Editing a nanobody against a Nocardia monooxygenase

The target is an antibiotic biosynthesis monooxygenase from Nocardia, possibly a single domain of it: MPNIQLSAVIEIRPEFIADFERTVDDLTTAAAAEPGLLEYRIWRDRTDPHRFLILERYLDQQALDTHRALPTVQAFVTALPTWLAISSRAALHTTEEFGTIPLNTAVPTQS

The starting nanobody, numbered sequentially along its chain, is: QVQLQESGGGLVQAGGSLRLSCAASGGIRSINLMGWFRQAPGKEREFVAASITKTGATYYADSVRGRFTISRDNAKNTVYLEMNSLKPEDTAVYYCAAVNVDFKTGPYFEYKYFWGQGTQVTVSS

Structure prediction before any mutation:
Amino acid sequence: MPNIQLSAVIEIRPEFIADFERTVDDLTTAAAAEPGLLEYRIWRDRTDPHRFLILERYLDQQALDTHRALPTVQAFVTALPTWLAISSRAALHTTEEFGTIPLNTAVPTQS
Amino acid sequence: QVQLQESGGGLVQAGGSLRLSCAASGGIRSINLMGWFRQAPGKEREFVAASITKTGATYYADSVRGRFTISRDNAKNTVYLEMNSLKPEDTAVYYCAAVNVDFKTGPYFEYKYFWGQGTQVTVSS
């Protein structure tokens, strides 16, 4: 079964950075205990302190559904449109993994 | 279909106060967030304040923080905006907004926004 991957690039209004960071800390702490959550990363853009990349990878749909049911996740998702800079919405992308495209055919690396 | 009805707008002198209210009705299974936006002539609609239904957490735009207070009556699905120390810059049409978040739709969250018709607030100098 393919994994489920989500990614989003978001910008947070300066007045809500503290609220966002507090919520992200709670999410990251809770994520450590979630079965089937394979990767949960939030990166800050090096040149824009209000821009973030959120990357999530789940074993399967059940793992994603379990994550989405968590109170901390629901609070975050509910508040997020309020925190976003400008009138833009956060974009969440999901992909089904179909395989790999080799980038270096001379010496493959172990995954 | 969710319907939002605002009331409480009007004309007030600078330094004065107004209280807006917004009642939600019709067909909603839950509202996750209710809040207020405003639009002055020739400007984009801007965020004013919001309240999270489940937690009661509140958020304010910097331009109104300390002067405006959002509150909610969950039993009536009604949100209020207490506006104090009003300035001419607060003159705008104020729109109530409600957000329903569907947490069970496939790999995406679905945000559904509902808007009121707006109520005029005019602050004279």
């Amino acid at each position: 079964m393919p994994n489920i991957q989500l990614s989003a690039v978001i910008e947070i209004r300066p007045e809500f950075i503290a609220d966002f960071e507090r919520t992200v800390d709670d999410l990251t702490t809770a994520a450590a205990a979630e079965p089937g959550l394979l990767e949960y990363r939030i990166w800050r853009d090096r040149t824009d302190p209000h821009r973030f990349l959120i990357l999530e990878r789940y074993l399967d749909q059940q793992a994603l559904d379990t994550h989405r049911a968590l109170p901390t996740v629901q609070a975050f998702v509910t508040a997020l449109p309020t925190w976003l800079a400008i009138s833009s919405r956060a974009a969440l992308h999901t992909t089904e993994e179909f395989g790999t495209i080799p980038l270096n055919t001379a010496v493959p690396t172990q995954s | 279909q969710v319907q939002l009805q605002e009331s409480g707008g009007g004309l007030v002198q600078a330094g004065g106060s107004l209280r807006l209210s917004c009642a939600a009705s019709g067909g909603i299974r839950s509202i996750n967030l209710m809040g207020w936006f405003r639009q002055a002539p020739g400007k984009e609609r801007e965020f004013v304040a919001a309240s999270i239904t489940k937690t009661g957490a509140t958020y304010y735009a910097d331009s109104v923080r300390g002067r405006f207070t959002i509150s909610r009556d969950n039993a009536k699905n009604t949100v209020y905006l207490e506006m104090n120390s009003l300035k001419p810059e607060d003159t705008a049409v104020y729109y109530c907004a409600a957000v329903n978040v569907d947490f069970k739709t496939g790999p995406y969250f679905e945000y559904k926004y509902f808007w009121g018709q707006g109520t005029q607030v005019t602050v004279s100098s």

All structures and binding effects described here are predicted by computer, not measured in a laboratory.

The first variant combines I52N in CDR2 with V101L, F103L and Y113F in CDR3. I52 rests on target T78 and A79, and F103 on Q74 and V77; V101 grazes V77 and T78, and Y113 grazes P81. The variant is predicted to impair binding severely. No reliable complex emerges, perhaps because polar asparagine and smaller leucine replace two hydrophobic contacts.

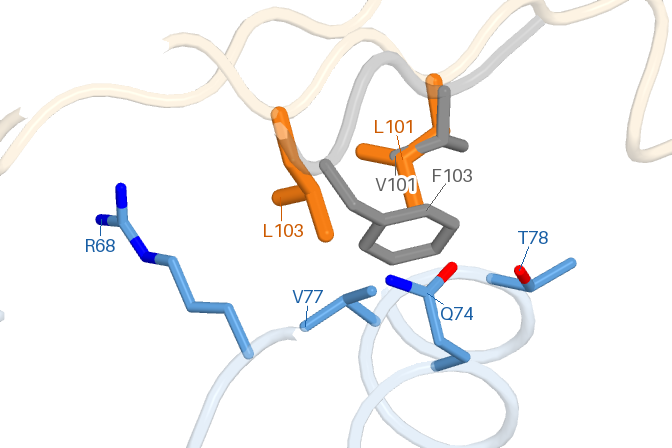
F103L and V101L near target R68, Q74, V77 and T78, with old side chains gray, new ones orange and target residues blue. Dashes in these pictures mark polar contacts in a single prediction; some don't hold up in repeat predictions, and the text doesn't count them.

Next come N32D and F109D. N32, in CDR1, leans on target T78, while F109, in CDR3, contacts R68, V77 and L92. The pair is predicted to improve binding and is carried forward. D32 only brushes T78, but D109 keeps the V77 contact and forms a salt bridge with R68, whose backbone hydrogen bonding now includes binder K104. The charge pairing may contribute, though neither edit is tested alone.

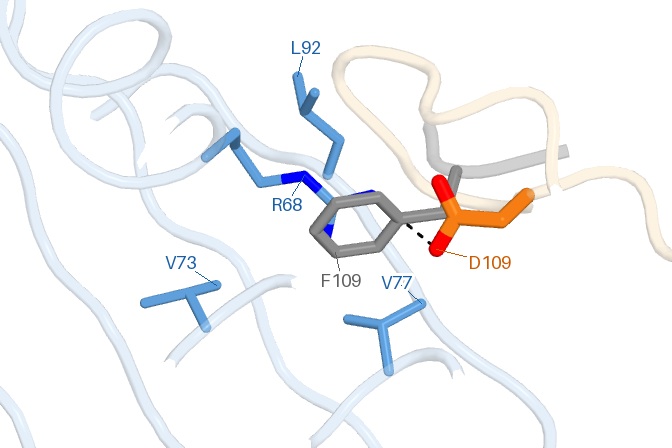
F109D with target R68, V73, V77 and L92.

Y59H and Y111T replace two tyrosines. Y59, in CDR2, lies against target D19, A79 and W83; Y111, in CDR3, touches V77 and P81 and hydrogen-bonds to the V77 backbone. This is expected to hurt badly. The binding position becomes uncertain, plausibly because both replacements cover less surface and threonine lacks tyrosine's reach.

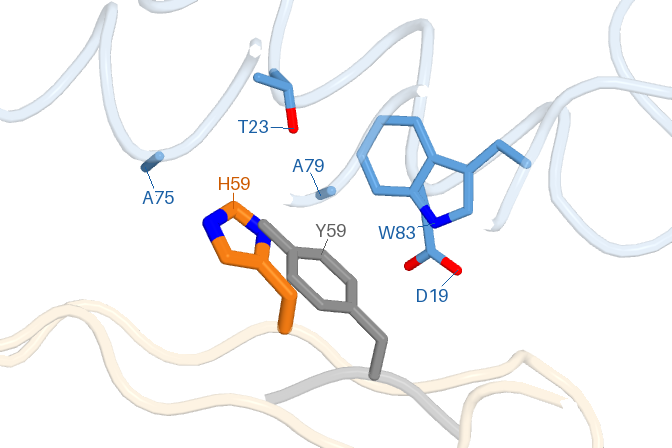
Y59H with target D19, A79 and W83.

The next variant carries A57K, F103W, T105S and D109Y. A57, in CDR2, has no lasting target contact. F103 meets target Q74 and V77, T105 hydrogen-bonds to D65, and D109 pairs with R68. Together the edits are predicted to strengthen binding, giving the best design so far. The nanobody shifts: W103 adds a backbone hydrogen bond to R68, Y109 touches V77, and framework F47 reaches target R13. Yet the salt bridge and D65 bond disappear, and K57 sits near the like-charged target R22. The new fit may outweigh these costs.

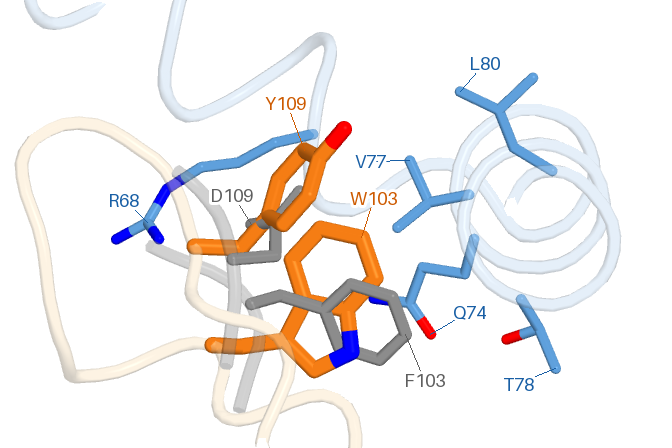
F103W and D109Y with target R68, Q74 and V77.

L33I, I52S, W103F and Y108G follow. L33, in CDR1, skims target T78, P81 and T82; I52 touches T78, and W103 meets R68, Q74 and V77. Y108, in CDR3, nestles against L6, L64 and R68, with a backbone hydrogen bond to R68. The set is predicted to be very harmful, and yields no dependable structure. Removing the whole Y108 side chain is a likely contributor, since glycine leaves a gap and loosens the loop.

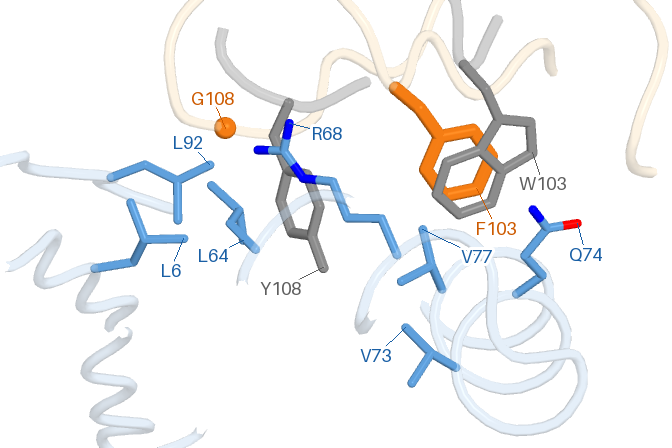
Y108G and W103F with target L6, L64, R68, Q74 and V77.

Another variant makes A50L, Y59L, V99I and W103R. A50 in CDR2 and V99 in CDR3 lightly touch target T82 and P81, respectively. Y59 now covers F16, D19, T82 and W83, and W103 adjoins R68. Binding is predicted to weaken sharply. The complex cannot be placed reliably; losing two aromatic rings and bringing a positive charge near R68 could both matter.

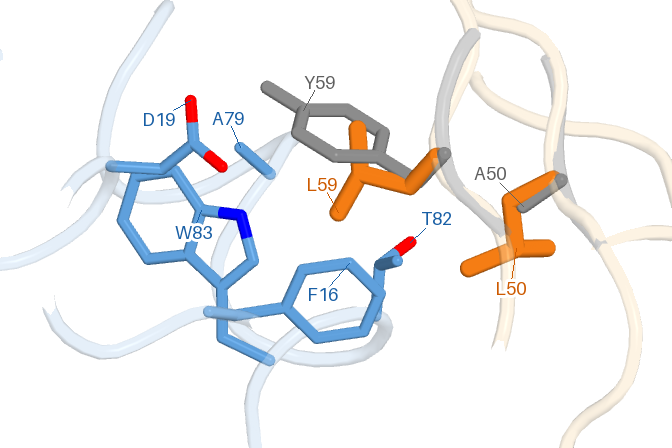
Y59L and A50L, overlaid on the earlier design's pose, with target F16, D19, T82 and W83.

D32T, W103Y, P107V and Y108E come next. D32 grazes target T78, W103 lies on Q74 and V77, P107 in CDR3 touches L92, and Y108 contacts L6, L64 and R68. The edits are expected to hurt greatly, and no trustworthy arrangement is found. Glutamate might pair with R68, but probably suits the neighboring leucines poorly.

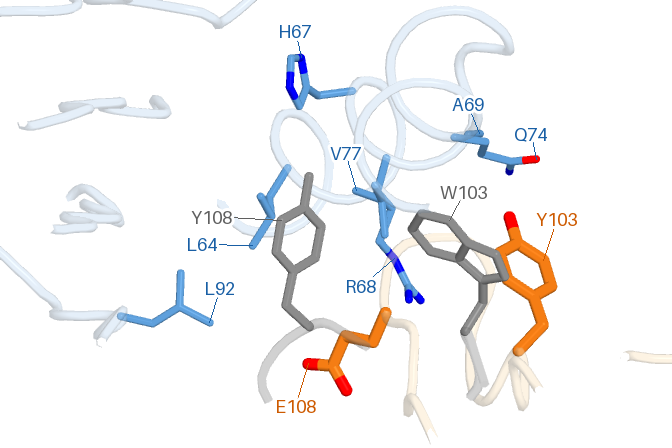
Y108E and W103Y, overlaid on the earlier design's pose, with target L64, R68, Q74 and V77.

W103F and Y111F keep both positions aromatic. W103 contacts target R68, Q74 and V77, while Y111 hydrogen-bonds to the V77 backbone. The pair is predicted to impair binding. Both new rings keep their packing partners, but both hydrogen bonds vanish, as do contacts with target L6 and L92. Phenylalanine has no hydroxyl, which probably explains the missing bond at 111.

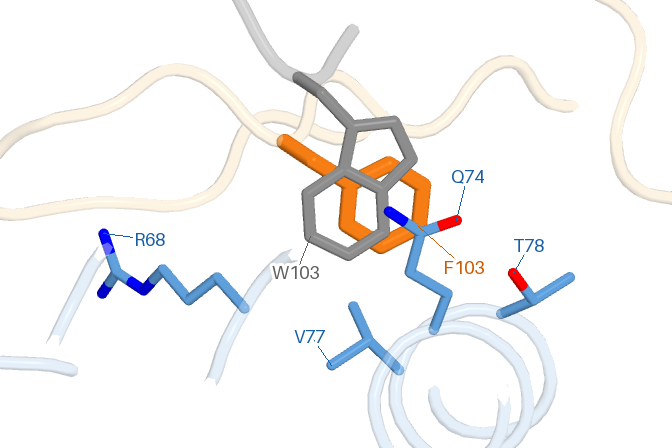
W103F with target R68, Q74, V77 and T78.

Y59S, W103R, Y111W and Y113N alter four aromatics: Y59 by target F16 and W83, W103 by Q74 and V77, Y111 on V77 and P81, and Y113 just reaching P81. The combination is predicted to be highly harmful. With no credible complex to inspect, lost ring packing is only a possible explanation.

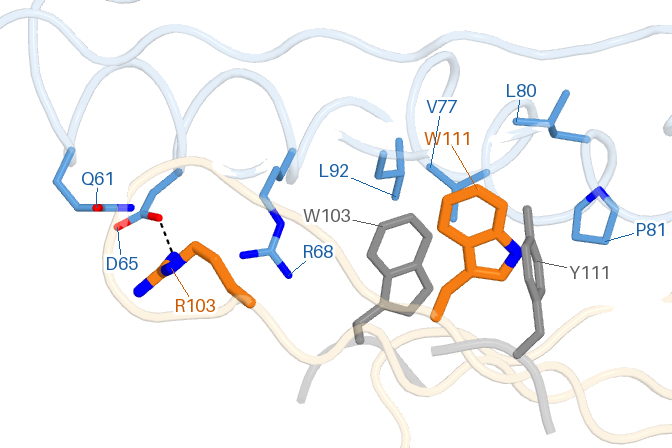
Y111W and W103R with target R68, V77, L80 and P81.

W103G is then paired with Y111F, again changing two residues that meet target V77. This is predicted to weaken binding greatly. G103 keeps the backbone bond to R68 but loses Q74 and V77; F111 moves to L80, P81 and L84, and binder Y108 leaves its usual partners. The drop exceeds that with F103 and the same Y111F, suggesting that side-chain bulk at 103 supports the loop.

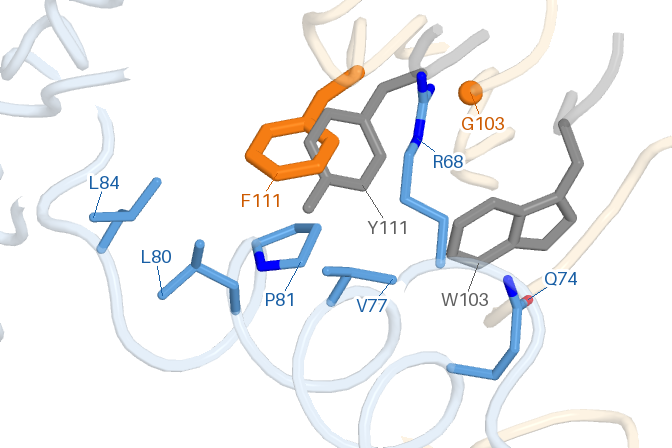
Y111F and W103G with target R68, V77, L80, P81 and L84.

Y59G and Y108F change the tyrosines lying against target F16 and W83, and against L6, L64 and R68, respectively. They are expected to hurt severely, leaving the binding position unresolved. Losing the entire ring at 59 could suffice, so this says little about the Y108 hydroxyl.

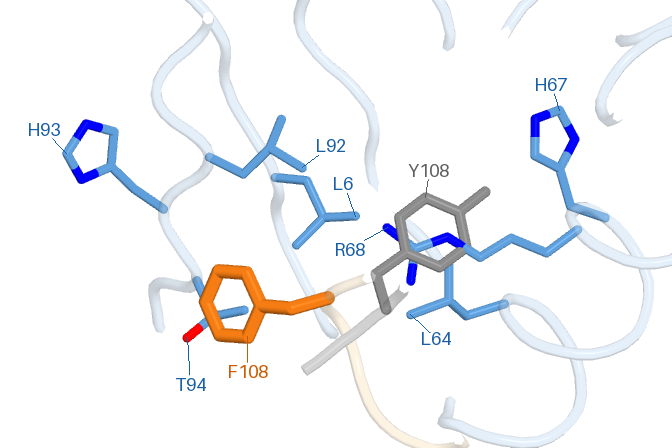
Y108F with target L6, L64, H67 and R68.

In the next variant, W103F accompanies Y109F. Both old residues touch target V77, and W103 also meets Q74 and R68. The edits are predicted to be helpful, and this becomes the best design so far. Both phenylalanines preserve those contacts, binder G106 and P107 gain backbone hydrogen bonds to target R68 and Q61, and binder I52 reaches A79. The loop may simply seat better. Since W103F fared worse alongside Y111F, the hydroxyl at 111 appears more valuable than that at 109.

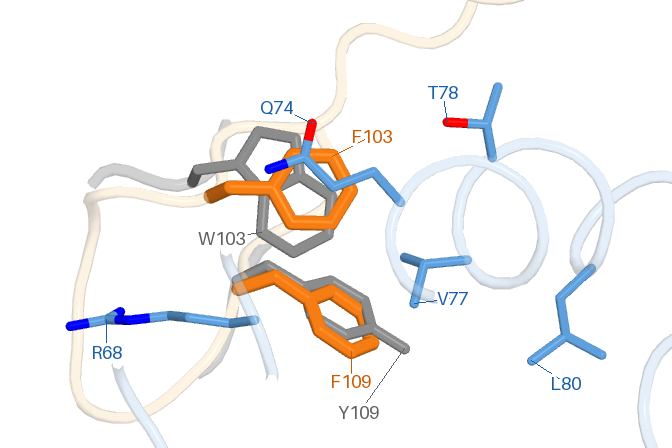
W103F and Y109F with target R68, Q74 and V77.

Y59L and Y108L put leucine at two aromatic sites. Y59 covers target F16, D19, T82 and W83; Y108 contacts L6, L64, H67 and R68, hydrogen-bonding to the last two. A large loss of binding is predicted, with no convincing complex. Hydrophobicity alone seems insufficient at one or both sites.

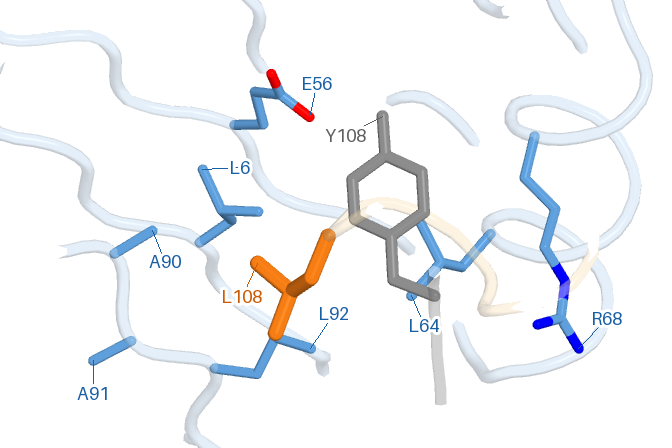
Y108L, overlaid on the earlier design's pose, with target L6, L64 and R68.

K104R and Y108A both fall in CDR3, where K104 grazes target R68 and Y108 sits among L6, L64, H67 and R68. The pair is predicted to impair binding markedly. R104 finds no lasting partner, A108 only brushes R68, and backbone bonds to target E15 and Q61 disappear. Emptying the tyrosine's site is the likelier cause.

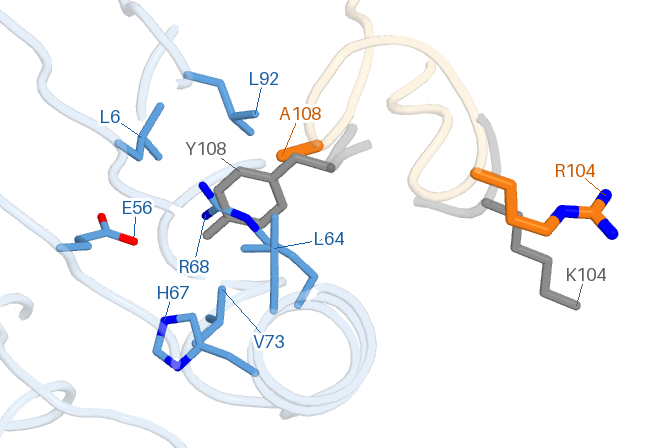
Y108A and K104R with target L6, L64, H67 and R68.

Y59N comes with P107S. Y59 spans target F16, D19, T82 and W83, while P107 touches L92 and bonds through its backbone to Q61. This variant is predicted to be harmful. N59 keeps F16 and hydrogen-bonds to T82 but loses D19 and W83; S107 keeps Q61 but loses L92. One new hydrogen bond apparently cannot repay the lost packing.

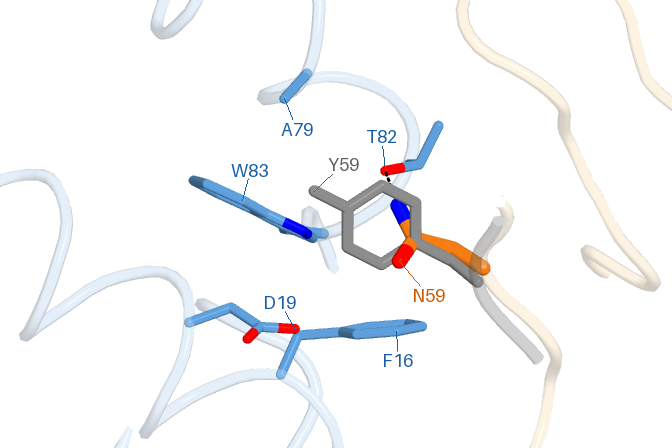
Y59N with target F16, D19, T82 and W83.

Y59N is also tried with F109N, removing rings that lie on target W83 and V77, respectively. The pair is expected to hurt considerably, and no reliable complex results. Aspartate at 109 appeared in an improved design, but it could form a salt bridge, which neutral asparagine cannot.

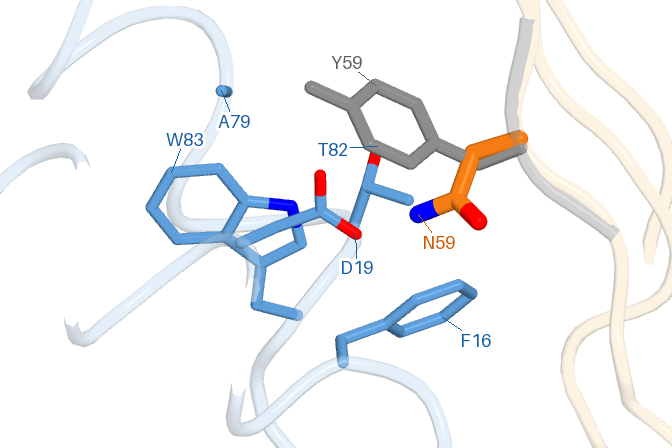
Y59N, overlaid on the earlier design's pose, with target F16, D19, T82 and W83.

D32H and F109M change a residue grazing target T78 and one resting on V77. They are predicted to weaken binding substantially. H32 still skims T78 and M109 touches R68 and V77, but binder F103 and P107 lose their backbone bonds and Y108 loses target L6. Flexible methionine may brace the loop less well, though the contacts do not settle the cause.

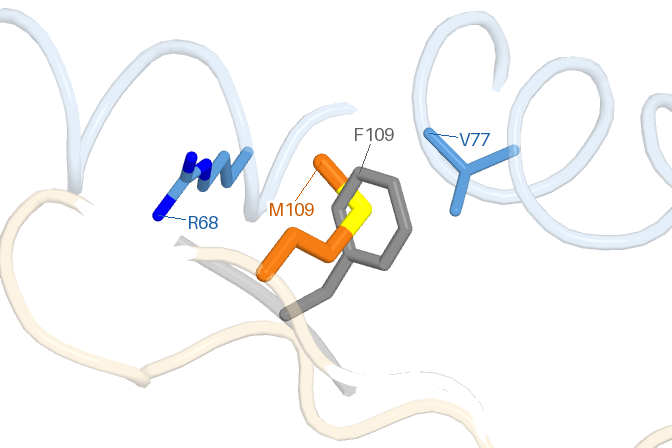
F109M with target R68 and V77.

The best design overall is the W103F and Y109F variant, predicted to bind far better than the start: QVQLQESGGGLVQAGGSLRLSCAASGGIRSIDLMGWFRQAPGKEREFVAASITKTGKTYYADSVRGRFTISRDNAKNTVYLEMNSLKPEDTAVYYCAAVNVDFKSGPYFEYKYFWGQGTQVTVSS

Because positions 103 and 109 return to phenylalanine, its net edits are just N32D, A57K and T105S, none tested alone. Its interface is modelled with confidence, and K57 now forms a salt bridge with target D19.

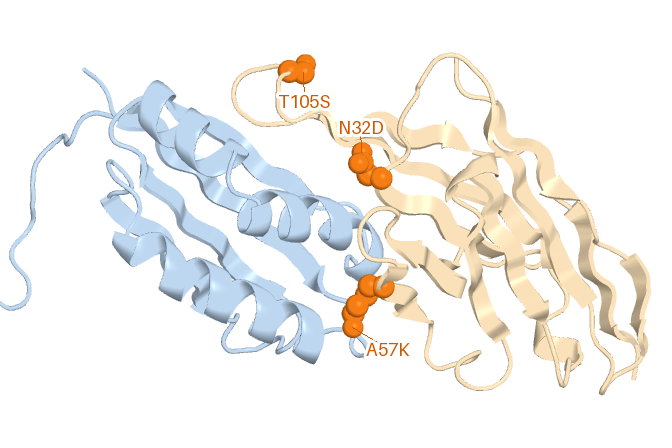
The whole final complex, with the target pale blue, the binder pale orange and side chains differing from the start as orange spheres.

The predictions favor a binder that covers two parts of this target with aromatic rings. In CDR3, they favor Y108 against target L6, L64, H67 and R68, phenylalanines at 103 and 109 on V77, and Y111 hydrogen-bonding to the V77 backbone. Positions 103 and 109 allow some latitude, since tryptophan at the former and aspartate or tyrosine at the latter appear in improved designs. Backbone hydrogen bonds from this loop to target R68 and Q61 accompany the best fit.

On the other side, they favor binder Y59 across target F16, D19, T82 and W83, supported by hydrophobic F47 and I52 and a positive K57 near D19. They disfavor removing the rings at 59, 103 or 108, or trading broad packing for a single polar contact. Every variant that replaces Y59, Y108 or Y111 is predicted to weaken binding, although each also carries other edits.